# A nanobody against the helix and loop face of an HNH endonuclease

A phenylalanine sits in a loop of the target, an HNH endonuclease from Blastococcus, and the starting nanobody gathers three framework side chains around it. Nearby lie more hydrophobic residues, an arginine-bearing helix and a strand. All structures and binding outcomes here are predictions drawn from computer models, and none has been measured.

Target sequence: MPADVRQLVIDRDGHACRRCGAPLPGGRGGSVHHRIPRGMGGTSWAGIHSPALLVLLCGDGTTGCHGHLEANRSAALRLGWLLSRHLFGIDPSDIPLRWDDRPARVYLHHDGTVTHDRPASGSGQ

Starting nanobody: QVQLVESGGGLVQAGGSLRLSCAASGSISDFELVGWYRQAPGKQRELVAAIIFEWLILYADSVKGRFTLSRDNAKNTVYLQMNSLKPEDTAVYYCNVTKDTPYWGQGTQVTVSS

This is the structural model for those sequences.
Amino acid sequence: MPADVRQLVIDRDGHACRRCGAPLPGGRGGSVHHRIPRGMGGTSWAGIHSPALLVLLCGDGTTGCHGHLEANRSAALRLGWLLSRHLFGIDPSDIPLRWDDRPARVYLHHDGTVTHDRPASGSGQ
Amino acid sequence: QVQLVESGGGLVQAGGSLRLSCAASGSISDFELVGWYRQAPGKQRELVAAIIFEWLILYADSVKGRFTLSRDNAKNTVYLQMNSLKPEDTAVYYCNVTKDTPYWGQGTQVTVSS
């Protein structure tokens, strides 16, 4: 991962775990999670390191929130922390991060910005 | 293994309505996406509307406010209510269900005459 992309993700996520809020100053004690599992042969579009696909989490592939998501792939997929490669024609920036204990939704955009949304219960919009 | 049965396509005048149905056979209790795509002649297949993990509903900008995606949980059936149809909605409409791999229906033709 390019160092400038890693730094952008750390800064975008406020030097904290996006999932649990644990402080990660400079990204220390955390790792950058890739929402789409990478296959052999890479991708043909520049978006393999798009900020929409990347999120700062505490721990690593076996510890913390990062390790928890890796051990609980079905829940990670359901809540948007992991994205299926087979969702044809759907932009990753349209699938928010979600929590099962609160109504918050966080959209990660390709330009490195973030939108926060909390849908109202029973809304028609 | 998922098999998809599409119905409801046809010819309709502009301003009219159609309701598409897609019934999934077999067990799909934990699908990642169910929805509708369309392909007009000379164009690439595009998303129309999809339910992702039973909580996220996405619509193409061109159909927002006119099309409504809904589901009958008891029948594992998804519906696309298409109102205020326009000639540019003319396409073959495909049902898609994705669990670990995408499954496609054979498509149903929707033709909107001016």

Residues are numbered sequentially along each chain, without an antibody numbering scheme. The phenylalanine is target F88, held by binder Y37, R45 and W104. Every edit is to the binder and is made on the best design so far.

## CDR1 and CDR3 beside the target loop

The first design combines E32N and L33I in CDR1, where E32 hydrogen-bonds to target S84 and L33 rests against target L87 and I90. One would expect this variant to bind more weakly than the start. The binder shifts, N32 only grazes target L77, and I33 keeps I90 alone. Shorter reach at both positions may explain the loss.

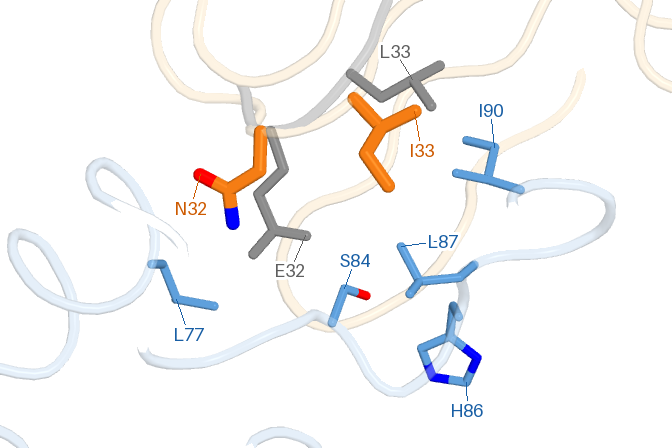
L33I and E32N near target S84, L87 and I90, with old side chains gray, new ones orange and target residues blue. In every panel, a dashed line is a polar contact in that particular model; a bond that most other predictions lack is treated as absent in the text.

D100T and T101K alter CDR3. The backbone of D100 hydrogen-bonds to target H86, while T101 has no steady partner. The prediction is no real difference in affinity. T100 keeps the bond, which needs no particular side chain, and K101 finds no partner either.

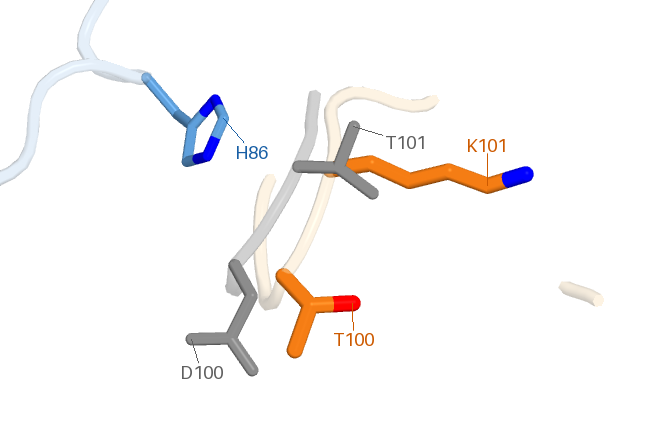
D100T and T101K beside target H86.

## CDR2 and the surface around target I95

L56R and L58F replace two CDR2 leucines, the first touching target I95 and P96, the second target I90 and D94. This binder is predicted to be far weaker than the start. No reliable binding arrangement emerges, so contacts cannot explain the result, though arginine may be unwelcome near target R98 and R105.

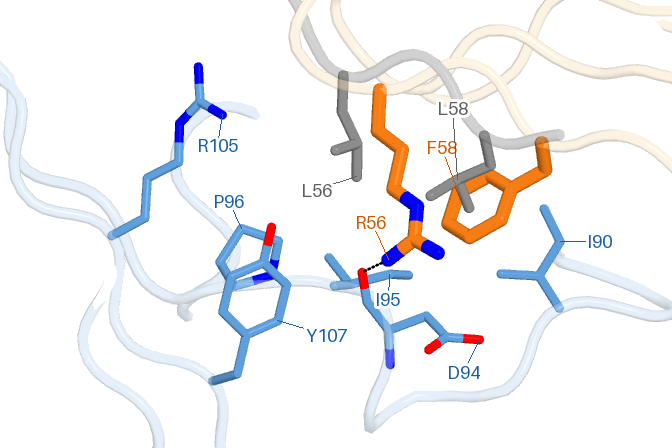
L56R and L58F with target I90, D94, I95 and P96.

The next design pairs F53L with T101E. F53 lies against L77 and R78 of the target helix, and T101 is free. Weaker binding is expected. L53 only brushes those residues and I95, E101 skims target H86, and binder L56 loses target P96. In this setting, leucine seems to fill the space less well than the ring.

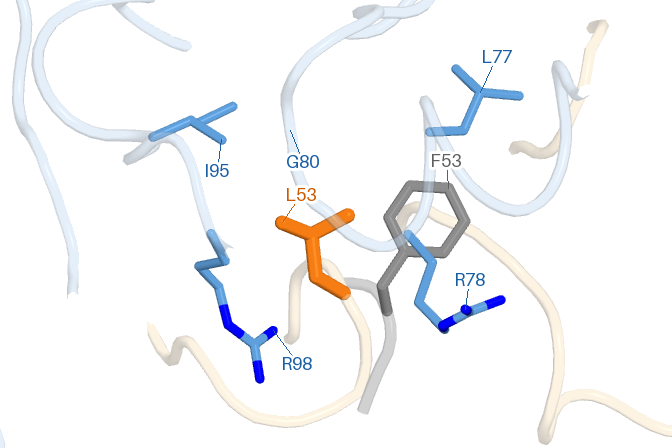
F53L among target L77, R78 and I95.

F53Y and L58F change the residues lying against target L77 and R78, and target I90 and D94, respectively. A loss in predicted affinity results. Y53 keeps the helix contacts, adds target L87 and hydrogen-bonds to the S84 backbone, but F58 loses I90. That loss may outweigh the additions, although neither edit is isolated.

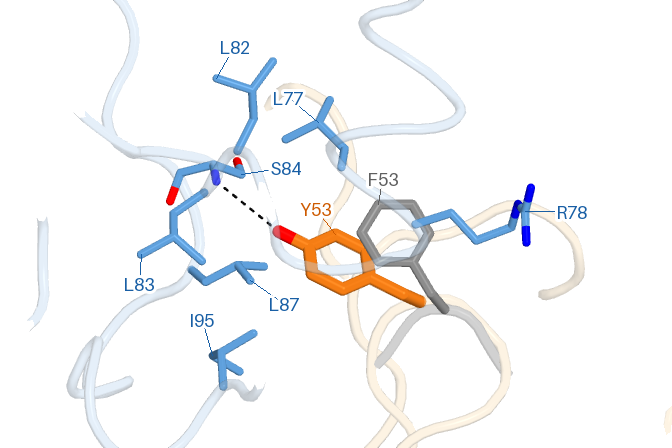
F53Y with target L77, R78, S84 and L87.

F53Y, at the same helix contact, now accompanies W55D. W55 hydrogen-bonds to the target R78 backbone and lies against target P96, R98 and R105. The modelled binder is stronger than the start and becomes the best design so far. Y53 keeps L77 and R78, D55 forms a salt bridge with R98, and binder I52 gains target L87. A carboxylate plausibly suits this positive patch better than a large neutral ring.

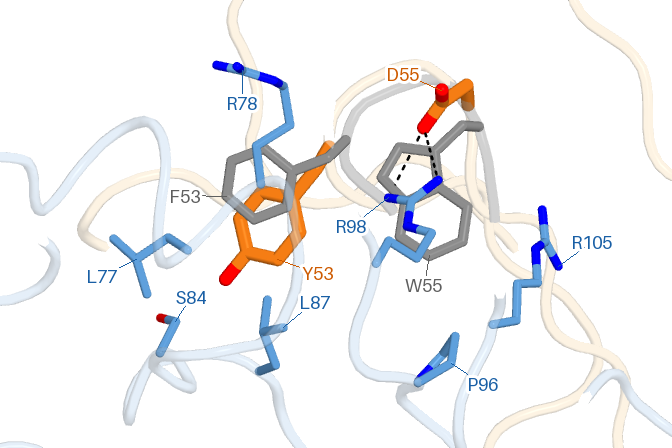
F53Y and W55D with target L77, R78, R98 and R105.

## The target backbone and its flanking arginines

E32Q and D100E act on the residues bonded to target S84 and H86, respectively. Tighter binding is expected, and both edits are carried forward. The binder shifts, and Q32 hydrogen-bonds to the backbone of target L77, L82 and S84 while nestling against L77, L83 and L87. Unlike a carboxylate, its amide can donate hydrogen bonds to carbonyls. The longer E100 forms a salt bridge with target R73. Binder D55 also gains target R105 and K99 gains S74, though I52 and L58 lose I90.

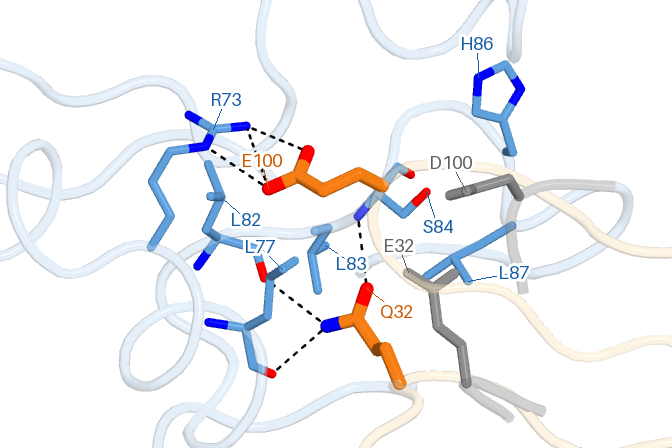
E32Q and D100E with target R73, L77, L82, S84 and H86.

Q32K and Y53W replace that backbone-binding amide and the ring now resting on target R78. The prediction is a large loss in affinity. W53 touches target L77 and R78 and bonds to the L77 backbone, but K32 only grazes S84 and L87. The binder moves, losing its bonds to target R105 and S74. Losing the glutamine's network is a likely cause.

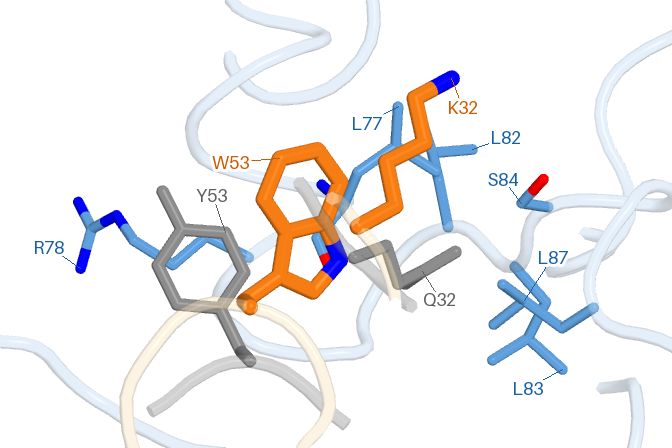
Q32K and Y53W with target L77, R78, S84 and L87.

I52Y and D55R change a residue touching target I95 and the aspartate bridging target R98 and R105. This binder is predicted to be far weaker than the best design so far. R55 brings positive charge close to R98, probably trading attraction for repulsion. Y52 touches L87 and I95 and bonds to the target L77 backbone, while Q32 loses its bonds to L77 and L82, so the tyrosine may also compete with it.

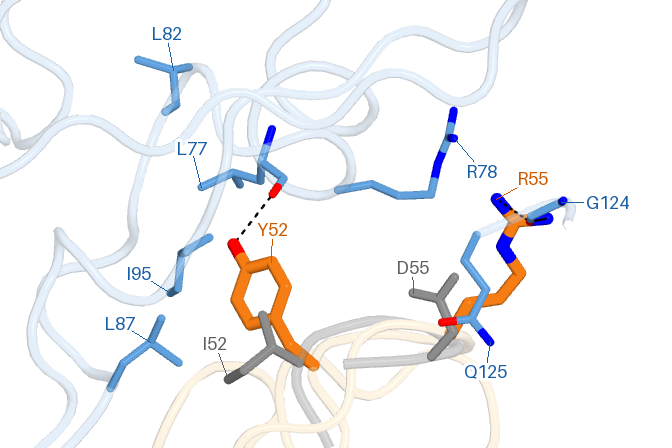
I52Y and D55R with target L77, L82, L87 and I95.

Y53L and L56I follow. Y53 rests on target R78, and L56 makes only glancing contacts around target P96. One would expect tighter binding, and this becomes the best design so far. L53 settles against target G80, I95, P96 and R98, with a backbone hydrogen bond to R98, and I56 meets P96. Binder E100 gains a backbone bond to target S84, while K99 loses S74. Leucine at 53 accompanied a predicted loss earlier, so its fit probably depends on its neighbors and the binder's shifted position.

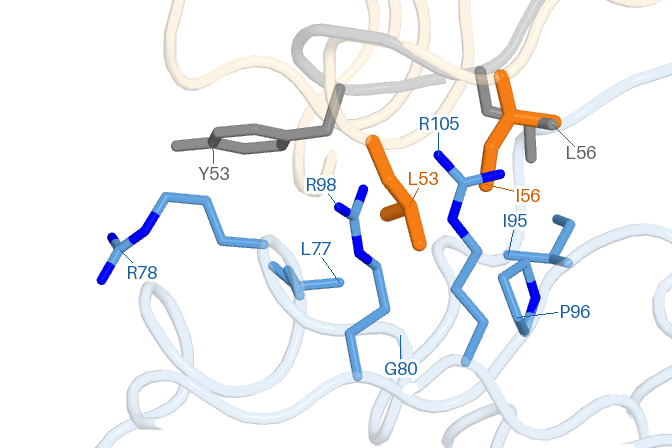
Y53L and L56I with target R78, G80, I95, P96 and R98.

## The edges and center of the CDR surface

L58Y and P102A alter contacts with target D94 and H86, respectively. Predicted affinity hardly changes, and the edits are not kept. Both new side chains only skim those partners. Binder E100 loses target R73 and S84, while K99 regains S74 and R45 regains F88, so the changes may cancel.

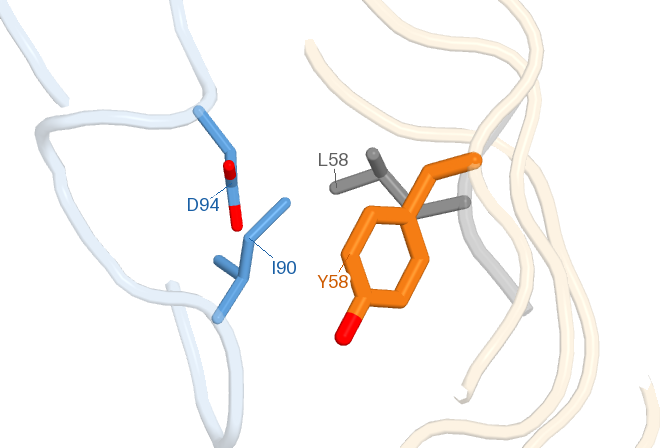
L58Y beside target I90 and D94.

L33K and L53Y replace the leucine on target L87 and I90 and the one lodged by target G80, I95, P96 and R98. The modelled binder is weaker than the best design so far. K33 keeps both contacts, Y53 adds backbone bonds to G80 and P96, and binder E54 engages R98 and R105 as D55 loses R98. The contacts do not readily explain the loss, but a charge against hydrophobic L87 and I90 may be costly.

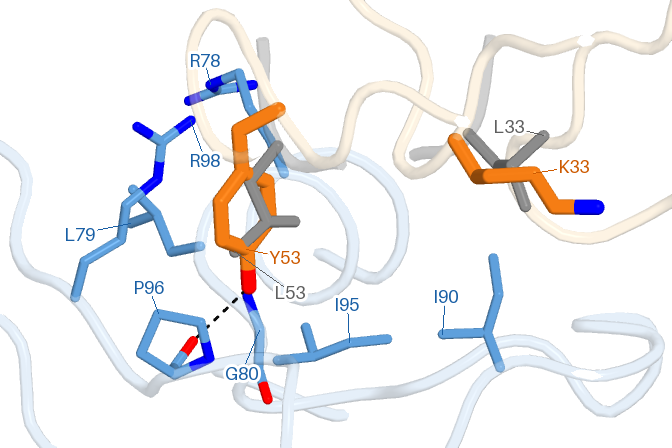
L53Y and L33K with target G80, I90, I95, P96 and R98.

Q32S and K99D edit the amide bonded to target L77, L82 and S84 and a residue whose backbone bonds to S84. Weaker binding is expected. D99 keeps its bond, but E100 loses its own to S84, and S32 only brushes L77 and L87. Serine is probably too short to replace glutamine.

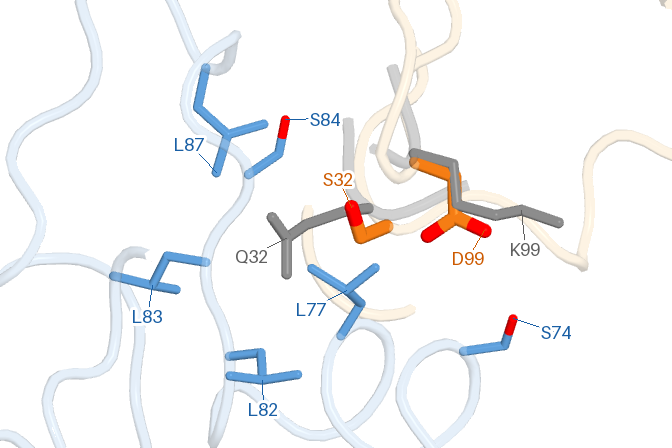
Q32S and K99D with target L77, L82, S84 and L87.

Q32E and I56D put acids in place of the same amide and the isoleucine on target P96. The prediction is a large drop in affinity. D56 forms salt bridges with target R105 and R118 and a hydrogen bond with Y107, yet E32 merely rests on L77, without backbone bonds. New salt bridges apparently cannot make up for the lost hydrogen bonds and packing.

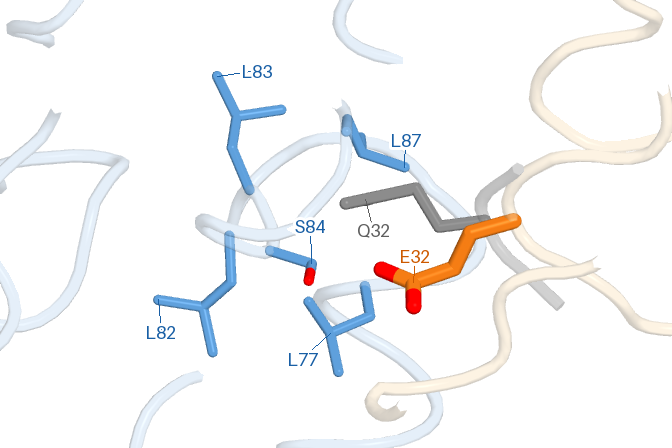
Q32E with target L77, L82, L83 and S84.

L58I and P102A revisit the contacts with target D94 and H86. This binder is predicted to be comparable to the best design so far, which stays in place. I58 trades D94 for target I90, and A102 hardly reaches H86. Both positions appear tolerant.

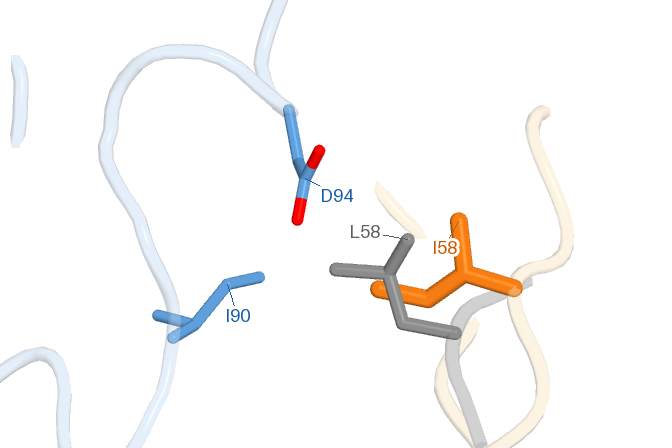
L58I beside target I90 and D94.

D55W and K99Q replace the aspartate paired with target R98 and R105 and the lysine whose backbone bonds to target S84. One would expect weaker binding. Q99 keeps its bond and adds target L77, whereas W55 simply leans on R105. The missing salt bridges are the likely cost.

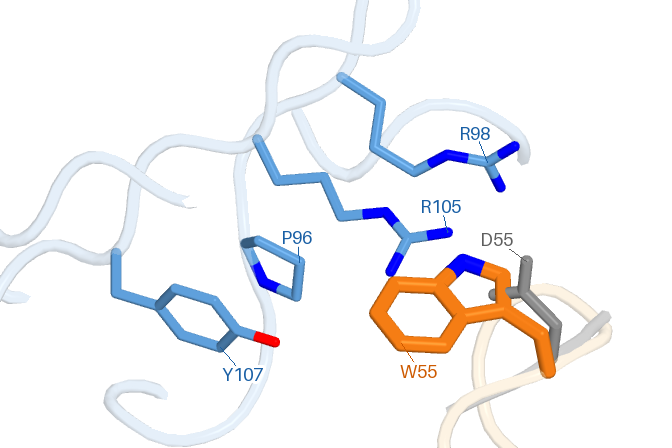
D55W with target P96, R98 and R105.

## What the target wants

The best design overall carries E32Q, F53L, W55D, L56I and D100E. It has a confidently modelled interface and is predicted to bind far better than the start.

Final nanobody: QVQLVESGGGLVQAGGSLRLSCAASGSISDFQLVGWYRQAPGKQRELVAAIILEDIILYADSVKGRFTLSRDNAKNTVYLQMNSLKPEDTAVYYCNVTKETPYWGQGTQVTVSS

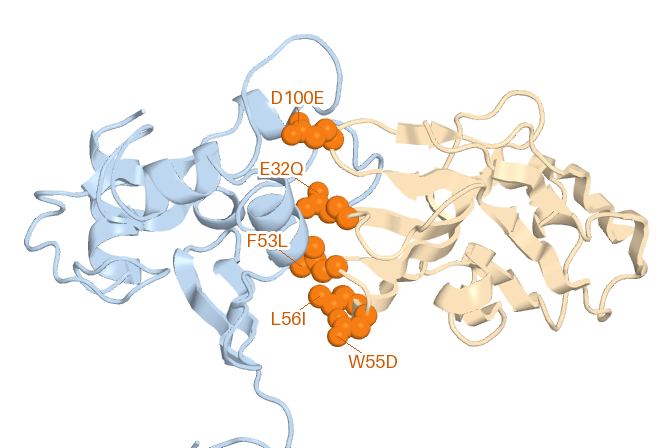
The final complex, with the target pale blue, the binder pale orange and side chains that differ from the start as orange spheres.

The predictions favor glutamine at binder position 32, reaching the backbone of target L77, L82 and S84, and aspartate at 55, facing target R98 and R105. Glutamate at 100 can reach target R73, though that bridge seems less essential. Between these polar anchors they favor aliphatic side chains: L33 on target L87 and I90, I52 and L53 around I95, and I56 on P96. Framework Y37 holds target F88 throughout the move from starting to final design, while positions 58 and 102 allow some variation.

The predictions argue against shortening or charging position 32, removing the acid at 55, and placing charges at 33 or 56. Because the edits came in pairs, these preferences remain inferences, firmest at 32 and 55, where several designs agree.